A single tryptophan projected from a helix beside the strands and loops that formed the rest of the binding site on the target, a WWE domain-containing protein from Cunninghamellaceae. The binder was a 120-residue nanobody, numbered sequentially along its chain. All structures and binding effects described here were computed, and however plausible, none was measured.

Target sequence: MANNAEWVYAMGSSWNRYDSSTIKQIEYLWMRNASGWIKSKSFHSDFIYIDTNDLSMTYGSYTYVIARRCA

Starting nanobody: QVQLVETGGGLVQAGGSLRLSCAASGNLSGIRVYGWFRQAPGKQRELVAAIFRGGLKNYADSVKGRFTISRDNTKGSVYLQMNSLKPEDTAVYYCAALDRGSLEPGFNYWGRGTQVTVSS

This is the structural model for those sequences.
């Protein structure tokens, strides 16, 4: 896992970090240009759908912009 | 090598409508998301609406049901239809784009903005 790479999602005026485990799962998908459901501690250990090609996360009825950044 | 240019801002009475346009040019092949942000004086810039390459859309709660984002893939244009405008919608509105290939945080390309002023 790259120590200087993080994943964030947009909410209003802020970008929120995922927990480290979720970041690792998203990074895994990113490296493979893949999409999929992952279980995320940041979302109450519920499943979220991550699309690294479209840079989106879907949770419930909401779709969020996600981004990769160097921390 | 993406340029974004906003048009369509102006002064409008409360309850009125405006349509903002964003012309995108350059190498757009890496762009995955277009967004409209706004910033009122003294406030943080906030995401108002986003449209994903796959067609999904996202809206801030404060504008849901009143604003519609859309895109013309052929022309590279992005639009924000703003209905039922309120004085609190007064802000500079920016078009922004998120490139999949960028290592920089957040949206990578920004227009210069267009002023929207909603009078009571």
């Amino acid at each position: 896992m790259a120590n200087n790479a993080e994943w964030v999602y947009a909410m209003g005026s802020s970008w929120n970090r995922y927990d480290s485990s979720t970041i690792k799962q998203i990074e895994y998908l990113w490296m493979r240009n893949a999409s999929g459901w992952i279980k995320s501690k940041s979302f109450h250990s519920d499943f979220i759908y991550i699309d690294t090609n479209d840079l989106s996360m879907t949770y419930g009825s909401y779709t969020y912009v996600i981004a990769r950044r160097c921390a | 090598q993406v340029q974004l240019v906003e048009t369509g801002g102006g002064l409008v009475q409360a309850g009125g409508s405006l349509r903002l346009s964003c012309a995108a040019s350059g190498n757009l092949s890496g762009i995955r998301v277009y967004g409209w942000f706004r910033q009122a004086p003294g406030k943080q810039r906030e995401l108002v609406a986003a449209i994903f390459r796959g067609g999904l859309k996202n809206y801030a709660d404060s504008v849901k049901g009143r604003f519609t984002i859309s895109r013309d893939n052929t022309k590279g244009s992005v639009y924000l239809q703003m209905n039922s405008l309120k004085p609190e919608d007064t802000a500079v509105y920016y078009c922004a784009a998120l490139d999949r290939g960028s290592l920089e945080p957040g949206f990578n390309y920004w227009g210069r903005g267009t002023q929207v002023t909603v009078s009571s």

Each mutant was built on, and compared with, the parent sequence, meaning the best design at that point. All mutations were in the binder.

The first mutant combined N58V in CDR2 with L103I in CDR3, and predicted affinity decreased. N58 had hydrogen-bonded to the backbone of target T63, whereas L103 had only grazed target R68, R69 and C70. Valine's side chain cannot form that bond, a possible cause, but the mutant had no reliable pose and the two effects could not be separated.

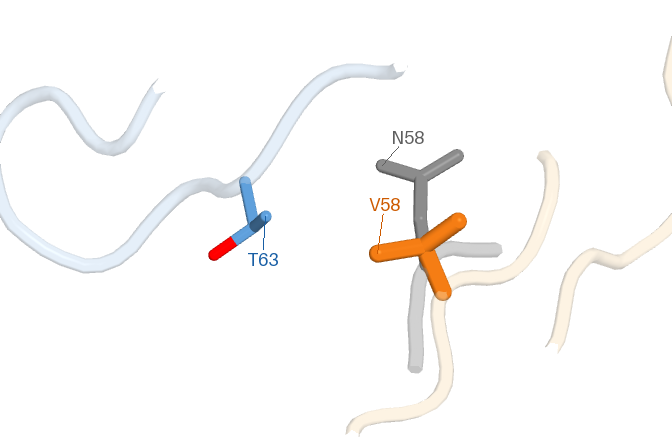
N58V is shown beside target T63, with the old side chain in gray, the new one in orange and target residues in blue. Only one of the repeated predictions is pictured each time, with dashes for its possible hydrogen bonds; the description keeps to bonds found in a majority of the models.

L103M alone left predicted affinity essentially unchanged. The flexible methionine settled against target R68 and C70, which leucine had scarcely reached, but this brought no evident benefit and the parent sequence was kept.

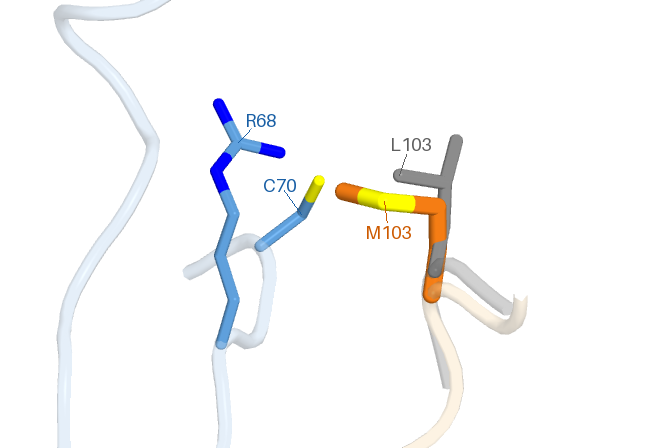
L103M is shown with target R68 and C70.

With F52E and R100Y together, predicted affinity fell sharply. In CDR2, F52 had lain across target L55, S56, T63, Y64 and V65. In CDR3, R100 had rested on target W30 and N53 while hydrogen-bonding to N33 and the T52 backbone. Either a charge on the largely nonpolar patch or the loss of arginine's bonds could have accounted for the result.

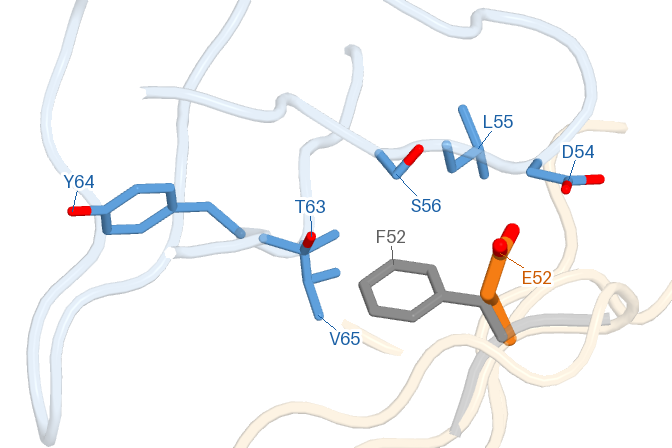
F52E, laid onto the earlier design's pose, is shown with target D54, L55, S56, T63, Y64 and V65.

The L56S and R100K mutant was expected to be a weaker binder. Serine shortened a CDR2 side chain that had leaned on target T63. Lysine kept the charge at position 100 but lacked the flat guanidinium group that can lie against tryptophan and donate several hydrogen bonds. Charge alone may have been insufficient, although L56S could equally have been responsible.

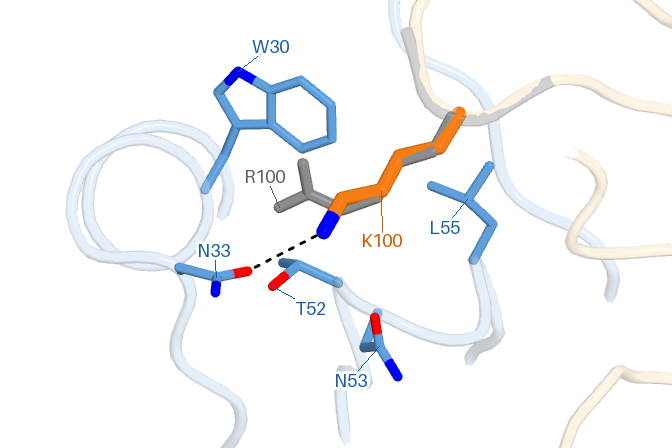
R100K is shown with target W30, N33, T52, N53 and L55.

N58T increased predicted affinity and was adopted into the parent sequence. Like asparagine, threonine contacted target T63 and hydrogen-bonded to its backbone, while binder R32 lost its contact with target D54. These contacts did not explain the gain. Threonine's preference for extended backbones may have helped, and unlike the similarly shaped valine tried earlier, it retained a polar group.

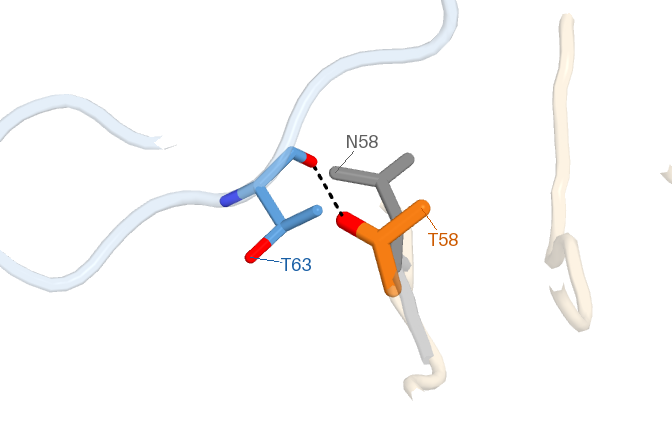
N58T is shown with target T63.

Predicted affinity decreased with F107Y in CDR3. Phenylalanine had touched target W15 and V65, but tyrosine kept only W15. Although binder R32 regained target D54, framework residue Q44 lost its hydrogen bond and packing with target S13, and framework L47 lost its backbone bond to target G12. The added hydroxyl may have shifted the nanobody enough to loosen this edge of the interface.

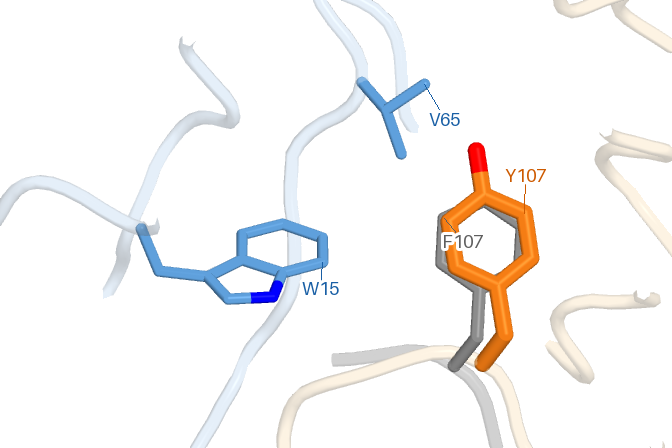
F107Y is shown with target W15 and V65.

S102L made no appreciable difference to predicted affinity and was not retained. Both serine and leucine only brushed target R68, so the extra nonpolar bulk in this part of CDR3 apparently found little to cover.

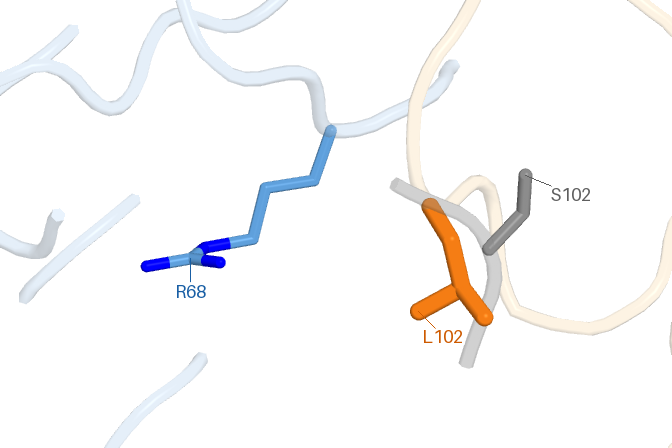
S102L is shown with target R68.

Pairing R100E with S102K gave a mutant expected to be a much weaker binder, with no dependable pose. Glutamate reversed the charge beside target W30 and could not donate a hydrogen bond to the T52 backbone. Lysine also placed a positive charge near target R68, so neither mutation could be blamed alone.

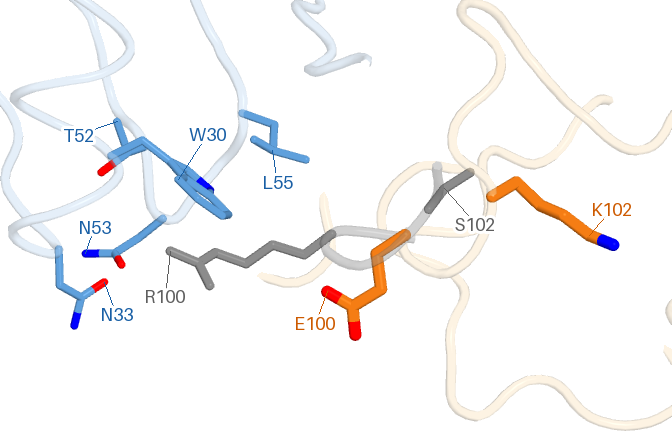
R100E and S102K are shown with target W30, N33, T52, N53 and L55.

L98V in CDR3 caused a large drop in predicted affinity. Leucine had packed against target L55. Valine is also nonpolar but is shorter and branches closer to the backbone, which suggested that this contact depended on reach and shape.

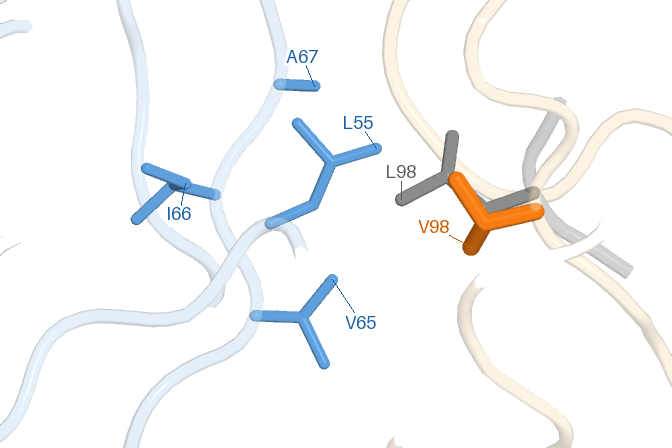
L98V is shown with target L55, V65, I66 and A67.

R100Y, this time by itself, greatly decreased predicted affinity. An aromatic ring might in principle have stacked on target W30, but tyrosine probably could not also reproduce arginine's bonds to target N33 and T52. This mutation was therefore sufficient for a loss like that seen when it accompanied F52E.

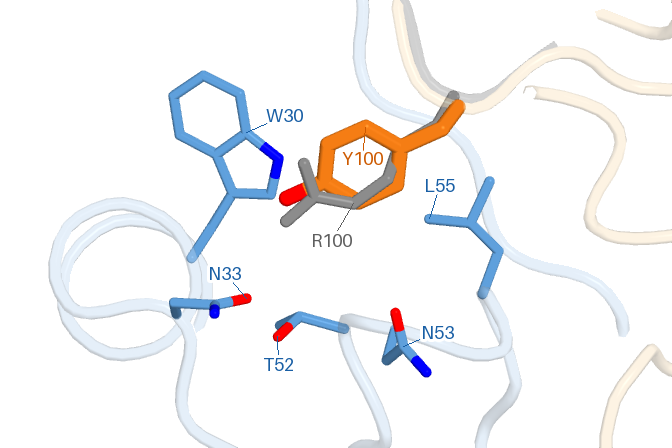
R100Y is shown with target W30, N33, T52, N53 and L55.

The CDR2 mutant carrying A50V and G54F was expected to bind far more weakly. A50 had made only glancing contact with target V65, and the backbone of binder G54 had hydrogen-bonded to target D54. Both mutations added bulk, and phenylalanine may have distorted a turn that relied on glycine, but their contributions were not resolved.

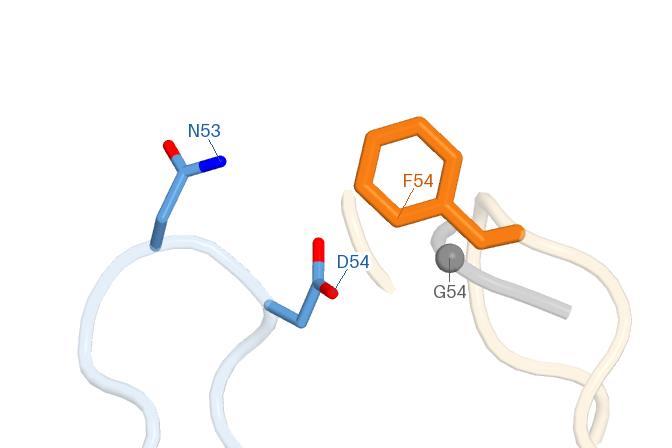
G54F is shown with target N53 and D54.

For F107V, predicted affinity decreased steeply and no pose could be assigned with confidence. Valine was probably too small to span target W15 and V65 as phenylalanine had. Together with the milder loss for tyrosine, this pointed to a preference for a large, fully nonpolar ring.

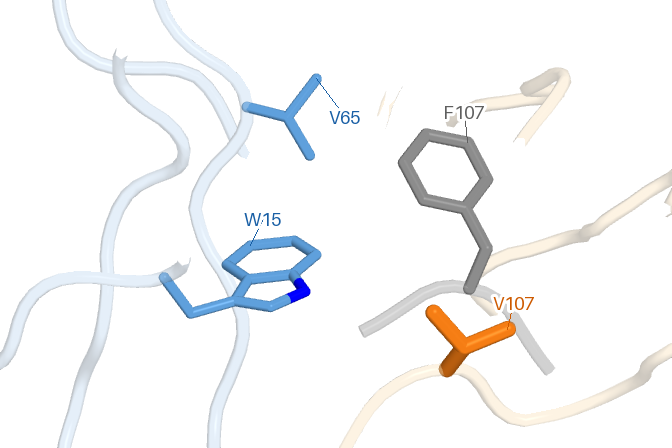
F107V is shown with target W15 and V65.

F52Q likewise produced a major decrease in predicted affinity. It removed the ring that had covered the target surface from L55 to V65. Because glutamine is neutral, the result suggested that losing this broad nonpolar face was damaging even without the charge introduced by F52E.

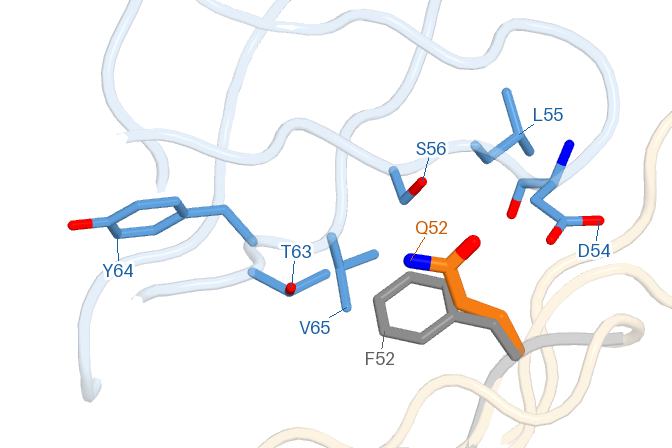
F52Q, laid onto the earlier design's pose, is shown with target D54, L55, S56, T63, Y64 and V65.

The combination of L103M and E104S was expected to be a stronger binder and became the parent sequence. Where leucine had been at the margin of the interface, methionine lay against target R68, R69 and C70 and formed a backbone-to-backbone hydrogen bond with C70. Position 104 stayed only loosely associated with target R68 and R69, and binder P105 eased away from R69. Since L103M had been neutral in an earlier background, serine may have let the loop settle differently, but E104S was never tested alone.

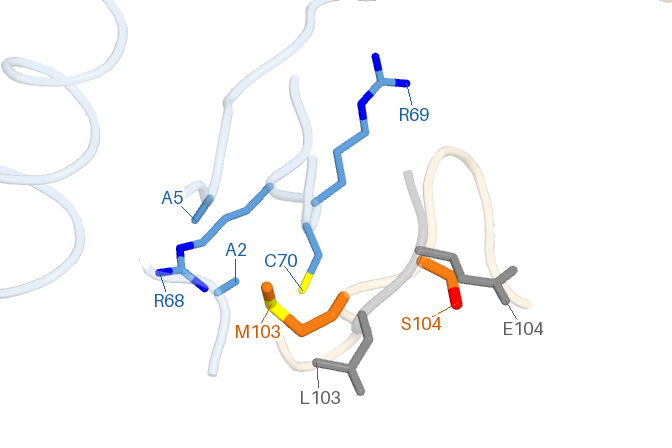
L103M and E104S are shown with target A2, A5, R68, R69 and C70.

L98H markedly decreased predicted affinity. It replaced the leucine resting on target L55 with a flat, polar ring. With valine also disfavored, the position appeared to need both leucine's shape and its nonpolar character.

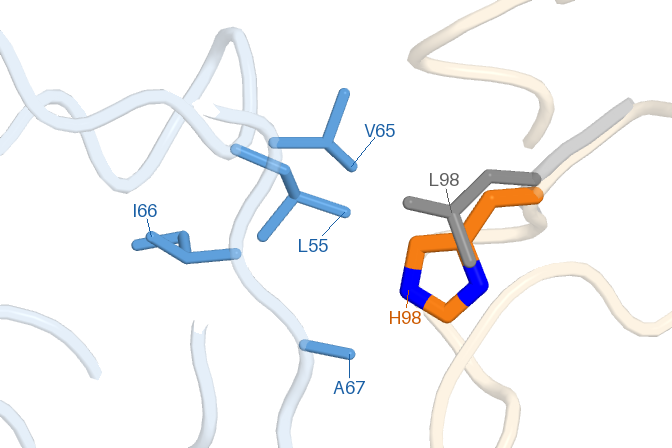
L98H is shown with target L55, V65, I66 and A67.

Predicted affinity stayed about level with R32A in CDR1, and the parent sequence kept its arginine. Alanine gave up a hydrogen bond to target N53 and a contact with D54 but still touched L55, while binder F52 picked up the D54 contact. Unlike R100, this arginine seemed dispensable, perhaps because its polar contacts were exposed to water.

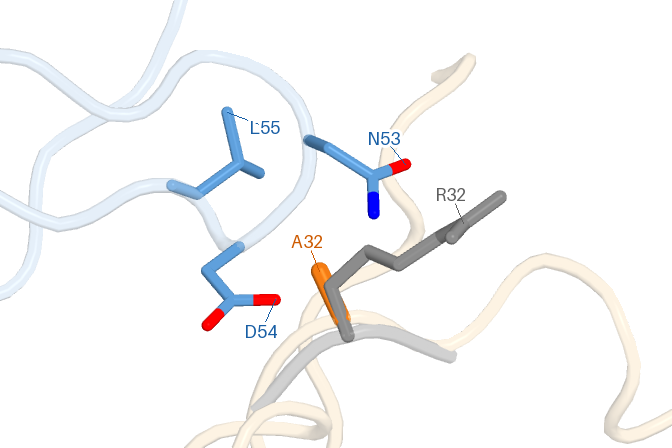
R32A is shown with target N53, D54 and L55.

Introducing V33A and S104P gave a mutant expected to be a far weaker binder. Alanine trimmed a CDR1 side chain that had sat against target V65, and proline constrained the CDR3 backbone near target R68 and R69. Either could have disrupted the interface, and without a reliable pose the cause remained open.

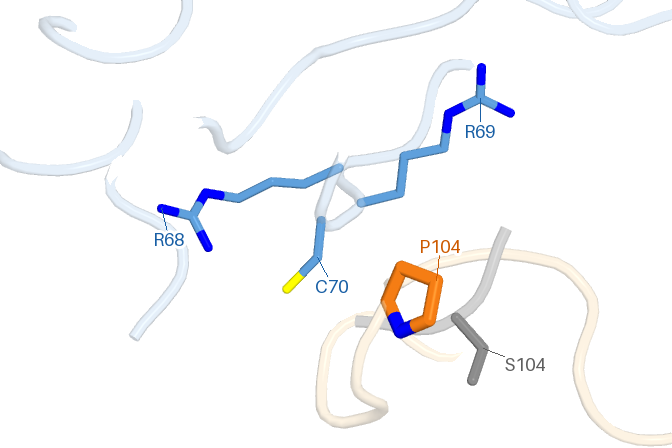
S104P, laid onto the earlier design's pose, is shown with target R68, R69 and C70.

P105G brought a large increase in predicted affinity and was carried forward. Proline had been barely in contact with target R69, whereas glycine formed a backbone-to-backbone hydrogen bond with R68. Glycine supplies the amide hydrogen that proline lacks and permits more backbone conformations, which probably let CDR3 align with the target's last strand.

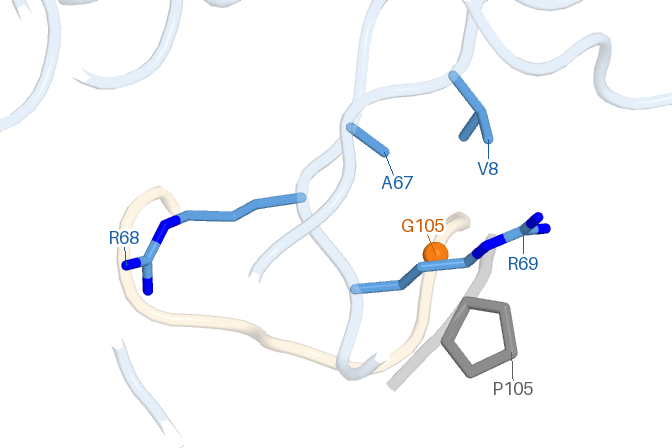
P105G is shown with target V8, A67, R68 and R69.

This mutant was the best design overall, carrying N58T, L103M, E104S and P105G. It had a confidently modelled interface and was expected to be a much stronger binder than the starting nanobody.

Final nanobody: QVQLVETGGGLVQAGGSLRLSCAASGNLSGIRVYGWFRQAPGKQRELVAAIFRGGLKTYADSVKGRFTISRDNTKGSVYLQMNSLKPEDTAVYYCAALDRGSMSGGFNYWGRGTQVTVSS

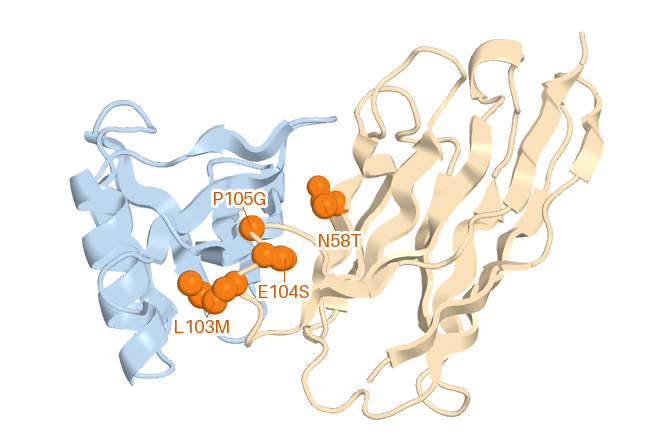
The final complex is shown with the target in pale blue, the binder in pale orange and the side chains that differ from the start as orange spheres.

Overall, the predictions favored a nonpolar core of binder residues: F52 across target L55 and T63 to V65, L98 against L55, and F107 over W15 and V65, with V33 also touching V65. Around this core they favored arginine at binder position 100, facing target W30, N33 and T52, and threonine at 58, bonded to the T63 backbone. Along the target's R68 to C70 segment, the preferred CDR3 had methionine at 103, serine at 104 and glycine at 105, with backbone hydrogen bonds from 103 and 105. Binder positions 32 and 102 tolerated the substitutions tried. The predictions argued against smaller or more polar side chains in the core, replacing R100, keeping proline at 105 and, less certainly, adding bulk at binder G54 or loosening the framework contacts with target G12 and S13.